Client: The target is the abnormal cell migration protein 18-like fibronectin type I domain-containing protein from Trichostrongylus colubriformis.

Target sequence: MEGGNSKLSCSLPSGTAEQLSEKPVKENKTRKMSKITVKLMQLFLLYLCVEDALAVMKCRSGGKEHSNGETWVEGGFKKKCTATTNSWSTKIVACLTDKGTEVNIGKTVTEDGKKYTCEDHGGGKVGMKWKAV

Starting minibinder: MNVYIEIRRGNSLWAADLPGTDDELREFLREYLADPDRYSQPVRFYADDGGSPAQFRRMLREVAR

This is the structural model for those sequences.
């Protein structure tokens, strides 16, 4: 389970329960709430708290959204999304040859009489070069 | 403005996933235009934050002056 920066470990249920309406009518004092009903409300509130604490952002690239860990092709390159609960970023992880063959960063592939090399140039820059063989 | 750019230069293709500030993009474009091999055609330009190709082209013209 991914822990957030401040682990929101759901102290909220206590405070939320206190902030809920508690203005029962006098005749309601004899009304017995089922312990199951109270437990279900507590589980629901805990679920809401946990869901919010675990919400992971998505990357936006090329007018589309991508989930954390997803890879996709954009132009002549393959990109990967890295997202957390409070940030996201994309990066290029591979080059593509003219026929769409992946060349991982730091690797070389020979295809159709061309030797392709995919290089990381830092700062979010990636380059592929090729030459006839 | 977030911009993805691809540029082909002879027997090479390179790309950059640029940060979203206009000043960082202007600095990148200034470095690009100062490259003696800059006459290679850009392959792709994208604006991912709702910007437009027209805004990008306007910025490129401004930096080129």
């Amino acid at each position: 389970m991914e822990g957030g920066n401040s682990k929101l470990s759901c102290s909220l249920p206590s405070g939320t329960a206190e902030q809920l309406s508690e203005k029962p009518v006098k005749e309601n004092k004899t009304r017995k709430m089922s312990k199951i009903t109270v437990k279900l409300m507590q589980l629901f509130l805990l679920y809401l708290c946990v869901e919010d604490a675990l919400a992971v952002m998505k990357c936006r690239s090329g007018g589309k959204e991508h989930s954390n860990g997803e890879t996709w092709v954009e132009g002549g390159f393959k990109k990967k999304c890295t997202a957390t609960t409070n940030s996201w970023s994309t990066k290029i992880v591979a080059c593509l040859t003219d026929k769409g063959t992946e060349v991982n960063i730091g690797k070389t592939v020979t295809e159709d009489g061309k030797k392709y090399t995919c290089e990381d140039h830092g700062g979010g820059k990636v380059g592929m070069k090729w030459k006839a063989v | 403005m977030n911009v993805y750019i691809e540029i082909r230069r002879g027997n090479s293709l390179w790309a950059a996933d640029l940060p979203g500030t206009d000043d960082e993009l202007r600095e990148f474009l200034r470095e690009y235009l100062a490259d003696p091999d800059r006459y290679s055609q850009p392959v792709r330009f994208y604006a991912d934050d709702g910007g437009s190709p027209a805004q990008f082209r306007r910025m490129l013209r401004e930096v080129a002056r």

Consultant: All structures and outcomes here come from computation rather than experiment.

Client: Binder loop residue Ser40 has no assignable contacts, since the starting design lacks a reliable pose. Does the S40V candidate hold on as well?

Consultant: Yes, even better by prediction, so it becomes the reference, the design we build on. Val40 makes no consistent target contact, leaving the gain unexplained.

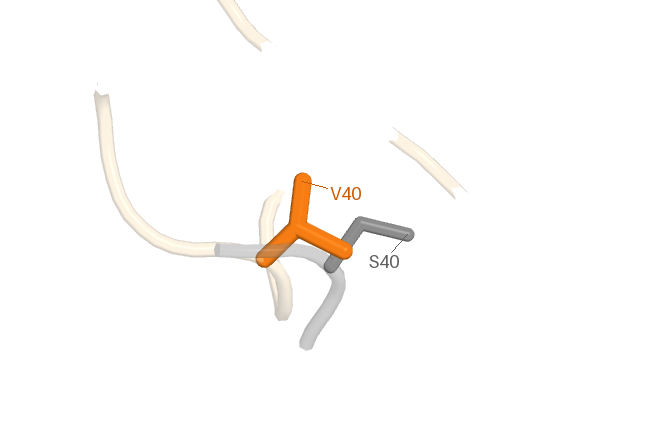
S40V has no target residue close enough to draw; close-ups show old side chains gray, new ones orange and target residues blue. Each close-up shows one of several predicted models, with close polar atoms joined by dashes; the description keeps to bonds found in a majority of the models.

Client: Trp14, in the binder's second strand, rests against target His121 and Gly127. Could W14F tighten the hold?

Consultant: No, the predicted hold stays similar, and the reference stands. Phe14 meets target Lys125 instead, while binder Tyr46 and Asp48 gain contacts. Gains and losses may cancel.

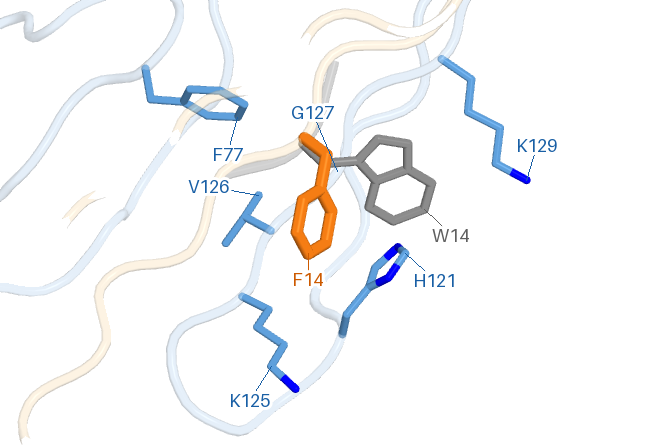
W14F is shown with target His121, Lys125 and Gly127.

Client: What would you expect from N2R, W14F and Y39G together? First-strand Asn2 grazes target Trp88, Trp14 sits as before, and loop residue Tyr39 has no regular partner.

Consultant: Expect stronger binding, probably; this is the new reference. Arg2 lies against target Trp88, and Phe14 against Lys125. Arginine's longer reach may help, but its effect isn't isolated.

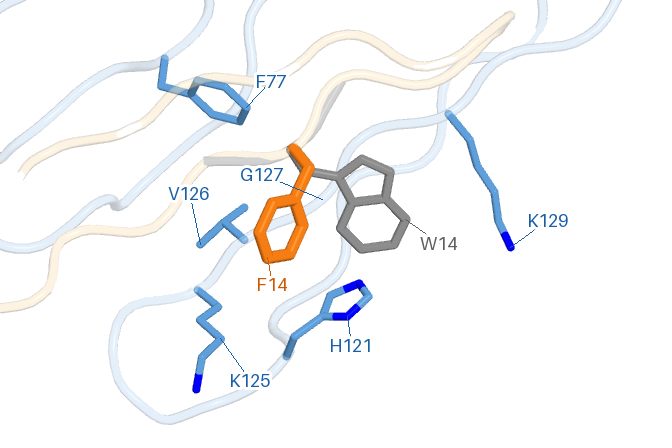
W14F appears beside target Phe77, His121 and Lys125.

Client: Binder Ala15 touches target Phe77 and pairs backbones with Val126. Third-strand Tyr46 touches target Gly62 and hydrogen-bonds to Glu74. Does A15L with Y46F hurt or help?

Consultant: It hurts predicted binding badly, leaving no reliable pose. Leucine may crowd the strand pairing, and phenylalanine lacks the hydrogen-bonding hydroxyl. Either could be responsible.

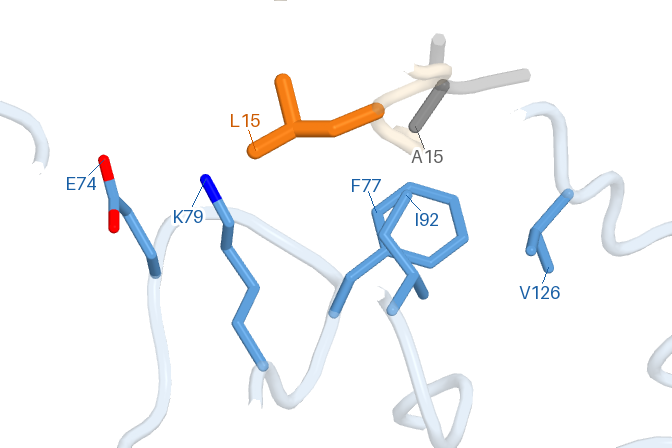
A15L is overlaid on the earlier pose near target Phe77 and Val126.

Client: Arg44, in the binder's third strand, contacts target Gly75. Does R44M make the binder stickier?

Consultant: No, it is modelled as about equally sticky and isn't kept. Methionine still reaches Gly75, perhaps standing in for arginine's hydrocarbon stem, though binder Arg8 and Leu13 lose target Trp130.

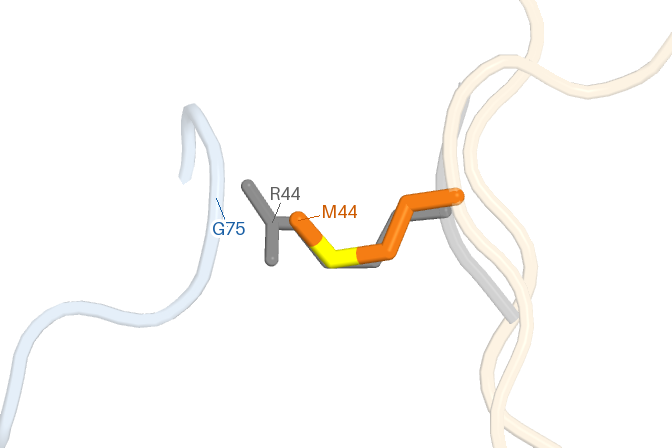
R44M is shown with target Gly75.

Client: Binder Pro19, in the second strand, and Gly50, in a loop, lack lasting target contacts. How would you classify P19N with G50E?

Consultant: Affinity-enhancing, by prediction, and both carry forward. Neither new residue engages the target, but binder Arg2 gains a hydrogen bond to target Trp88's backbone, Asn11 gains one to target Trp130, and Asp48 meets target Ser61. The benefit may be indirect.

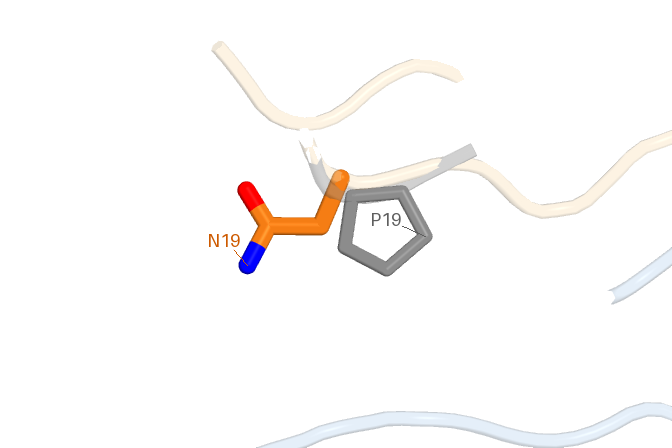
P19N appears with no target residue close enough to draw.

Client: Binder Arg2 and loop residue Asn11 hydrogen-bond to those target tryptophans, and Phe14 touches target Lys125. With N11G and the reversions R2N and F14W, does it hold on as well?

Consultant: No, it is predicted to hold far less well, without a dependable pose. Shortening the side chains that meet both tryptophans may contribute, though the replacements can't be separated.

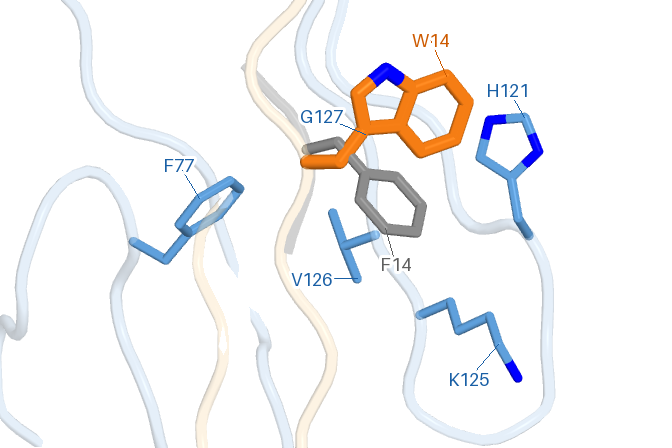
F14W is shown with target His121, Lys125 and Gly127.

Client: Binder loop residue Asp48 touches target Arg60 and Ser61 and hydrogen-bonds to Gly62's backbone. Could D48E tighten the hold?

Consultant: No, the computed hold stays similar, so Asp48 remains. Glutamate preserves the Ser61 and Gly62 contacts, which may suffice, although it loses Arg60 and approaches the like charge of target Glu74.

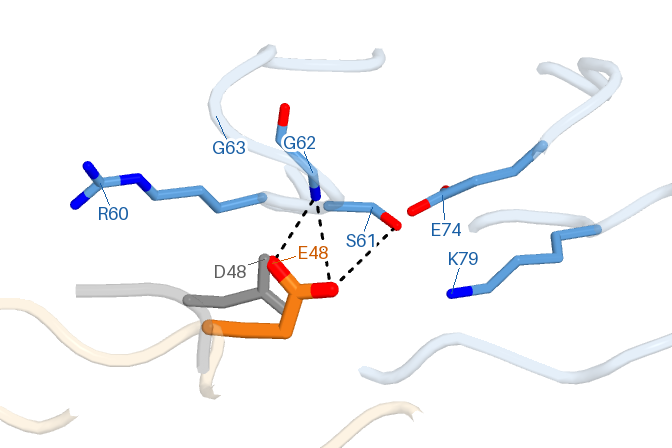
D48E appears among target Arg60, Ser61, Gly62 and Glu74.

Client: Tyr32, in the binder's first helix, has no stable target contact. What would you expect from Y32E?

Consultant: Expect stronger binding, probably, making this the reference. Glu32 has no target partner either, but binder Phe14 now reaches target His121, and Leu18 reaches target Lys125. The second strand may settle differently.

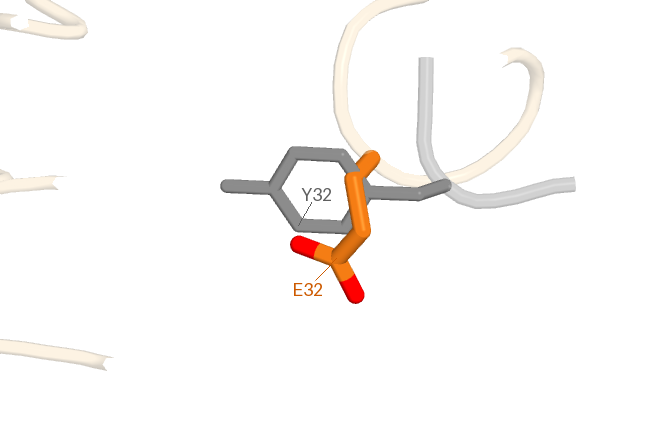
Y32E is shown with no target residue close enough to draw.

Client: Second-strand Ser12 touches target Lys129, and binder Arg44 touches target Gly75. Does S12Y with R44M hurt or help?

Consultant: It hurts predicted binding. Tyr12 spreads across target His121, Gly127, Met128 and Lys129, while Met44 loses steady contact. That loss may outweigh the extra packing.

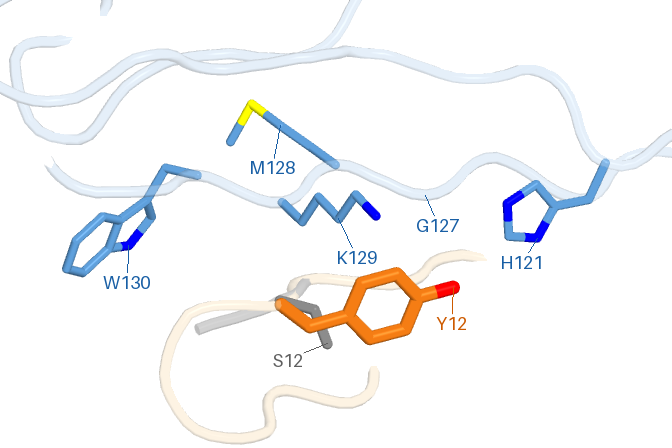
S12Y appears with target His121, Gly127, Met128 and Lys129.

Client: Binder Tyr46 lies against target Gly62 and Glu74, hydrogen-bonding to the latter. Does Y46D make it stickier?

Consultant: No, far less sticky in the model. Asp46 hydrogen-bonds to Gly62's backbone but brings negative charge near Glu74, probably causing repulsion. Binder Leu13, Arg44 and Asp48 also lose contacts.

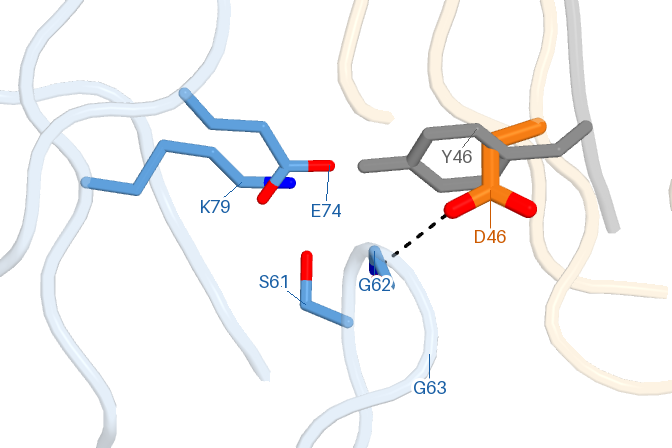
Y46D is shown with target Ser61, Gly62 and Glu74.

Client: Binder Arg44 still touches target Gly75. How would you classify R44M alone on this reference?

Consultant: Affinity-reducing, by prediction. Met44 disengages, binder Leu13 loses target Gly76, and Asp48 loses target Arg60. This replacement was neutral earlier, so its effect apparently depends on the surrounding design.

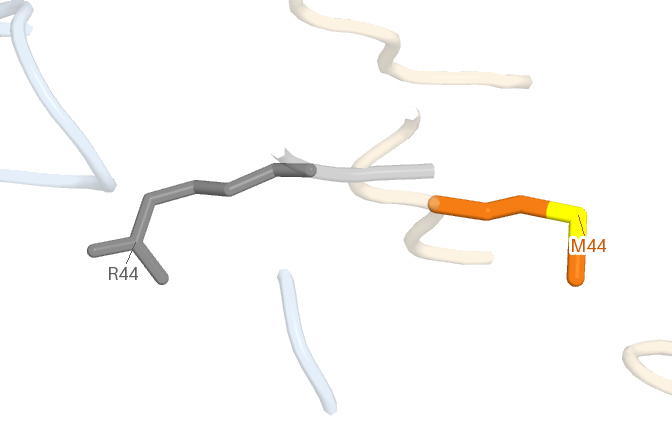
R44M appears with the old binder overlaid on the new pose and no target residue close enough to draw.

Client: Tyr4, in the binder's first strand, rests against target Lys79 and Ile92. Does the Y4W candidate hold on as well?

Consultant: No, its predicted hold is much weaker. Trp4 adds target Phe77, but binder Arg2 loses its hydrogen bond to target Trp88, Asp17 loses target Thr90, and Asp48 loses target Arg60. The larger ring may displace its neighbours.

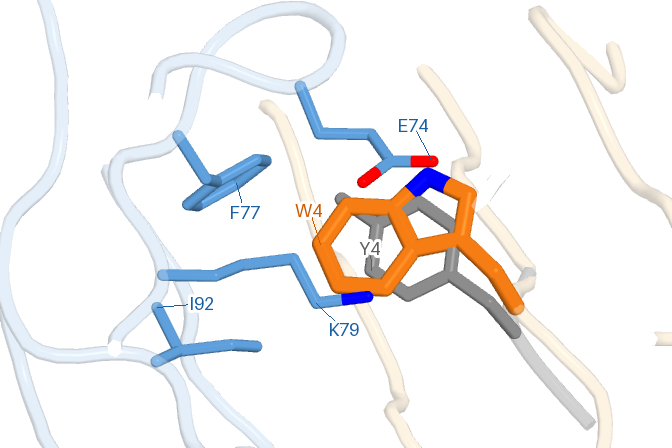
Y4W is shown with target Phe77, Lys79 and Ile92.

Client: Binder Asn11 bonds to target Trp130, Phe14 touches target His121 and Lys125, and Ala15 meets target Phe77 and Val126. Could N11Y, F14M and A15L tighten the hold?

Consultant: No, a far looser hold is predicted, with no trustworthy pose. Both candidates containing A15L lose their pose, suggesting crowding, but neither isolates it.

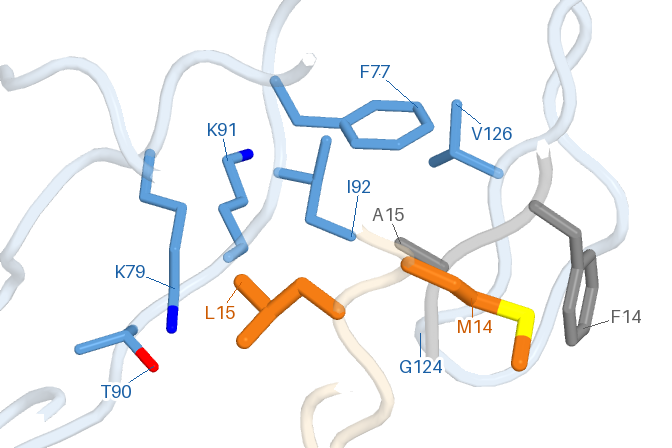
A15L and F14M are overlaid on the earlier pose near target Phe77, Ile92 and Val126.

Client: What would you expect from S12Y, G20A and A34G? Binder Ser12 touches target Lys129; second-strand Gly20 and first-helix Ala34 have no regular target partners.

Consultant: Expect stronger binding, probably; all three join the reference. Tyr12 hydrogen-bonds to target His121 and covers Gly127, Met128 and Lys129, while Ala20 and Gly34 make no lasting contact. A flat ring with a polar tip plausibly suits this strand surface, though the credit may be shared.

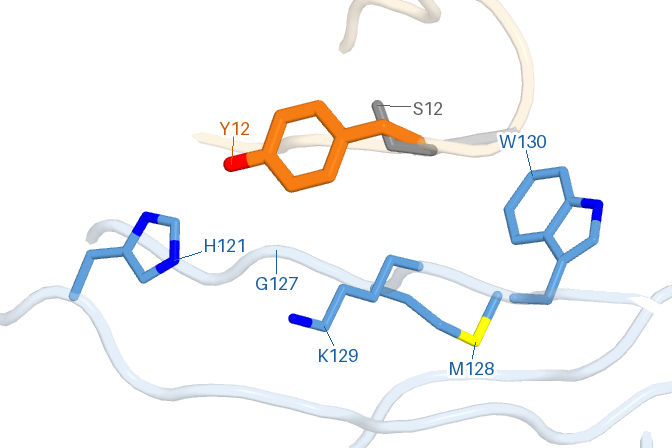
S12Y is shown beside target His121, Met128 and Lys129.

Client: First-strand Ile7 and loop residue Arg38 lack consistent contacts, and binder loop residue Asp49 brushes target Trp88. Do I7Y, R38L and D49S together hurt or help?

Consultant: They hurt predicted binding. Tyr7 only skims target Lys125. Binder Tyr12, Phe14 and Ala16 gain contacts, but Arg8's packing and an Asn11 hydrogen bond with target Trp130 disappear, as does Leu13's contact with target Gly76. Those losses may matter more.

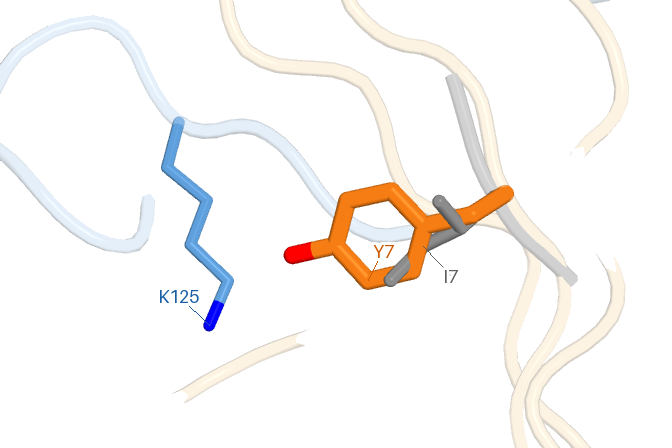
I7Y appears with target Lys125.

Client: First-strand Glu6 touches target Gly75 and Phe77 and hydrogen-bonds to Gly76's backbone. Binder Asn11 holds target Trp130, and first-helix Phe28 meets target Lys125. Do E6S, N11H and F28L make it stickier?

Consultant: No, it is computed to be much less sticky, with no settled pose. Serine may be too short to replace glutamate, but all three replacements alter contact residues.

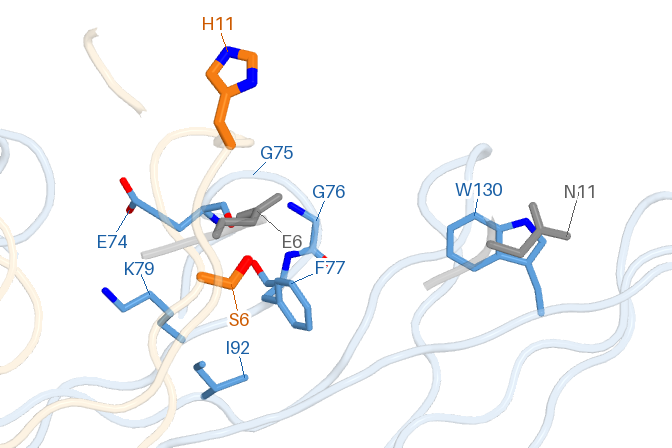
E6S and N11H are overlaid on the earlier pose near target Gly76, Phe77 and Trp130.

Client: First-strand Arg8 touches target Trp130, Phe14 meets target His121 and Lys125, and second-strand Ala16 grazes target Ile92, Gly124 and Lys125. How would you classify R8K with F14I and A16P?

Consultant: Strongly affinity-reducing, by prediction, and no reliable pose emerges. Proline lacks a backbone NH and could distort the pairing strand, though the other replacements may contribute.

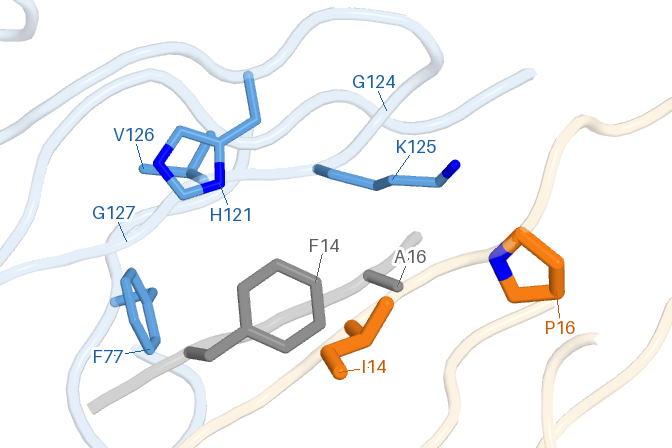
F14I and A16P are overlaid on the earlier pose near target His121, Gly124 and Lys125.

Client: Which design comes out best?

Consultant: The candidate carrying N2R, S12Y, W14F, P19N, G20A, Y32E, A34G, Y39G, S40V and G50E. It has a confidently modelled interface and far better predicted binding than the start.

Final sequence: MRVYIEIRRGNYLFAADLNATDDELREFLREELGDPDRGVQPVRFYADDEGSPAQFRRMLREVAR

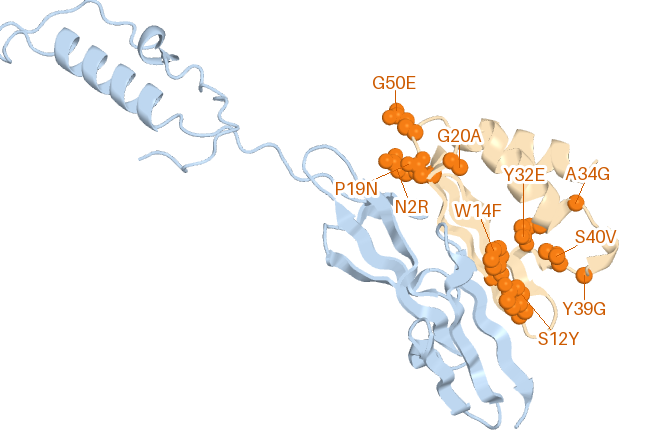
The final complex shows the target pale blue, the binder pale orange and side chains differing from the start as orange spheres.

Client: What does this target want from a binder?

Consultant: The predictions favor backbone pairing, with binder Asn11, Leu13, Ala15 and Asp17 bonding to target Trp130, Met128, Val126 and Gly124, respectively. Along that stretch, they suggest a small residue at 15 against target Phe77, aromatics at 12 and 14 near target His121, and an acid at 17 forming a salt bridge with target Lys79.

On the binder's other strands, they favor arginines at 2 and 8 against the target tryptophans, Glu6 and Arg44 by target Gly75, and tyrosines at 4 and 46 hydrogen-bonding to target Glu74. Loop position 48 accepts either acid.

The clearest things to avoid are tryptophan at 4, aspartate at 46 and, in the later design, methionine at 44. Bulk at 15, proline at 16 and replacing Asn11 look risky, but only appear in combinations. Positions without target contacts, such as 32 and 40, also deserve attention, since they can improve predicted binding.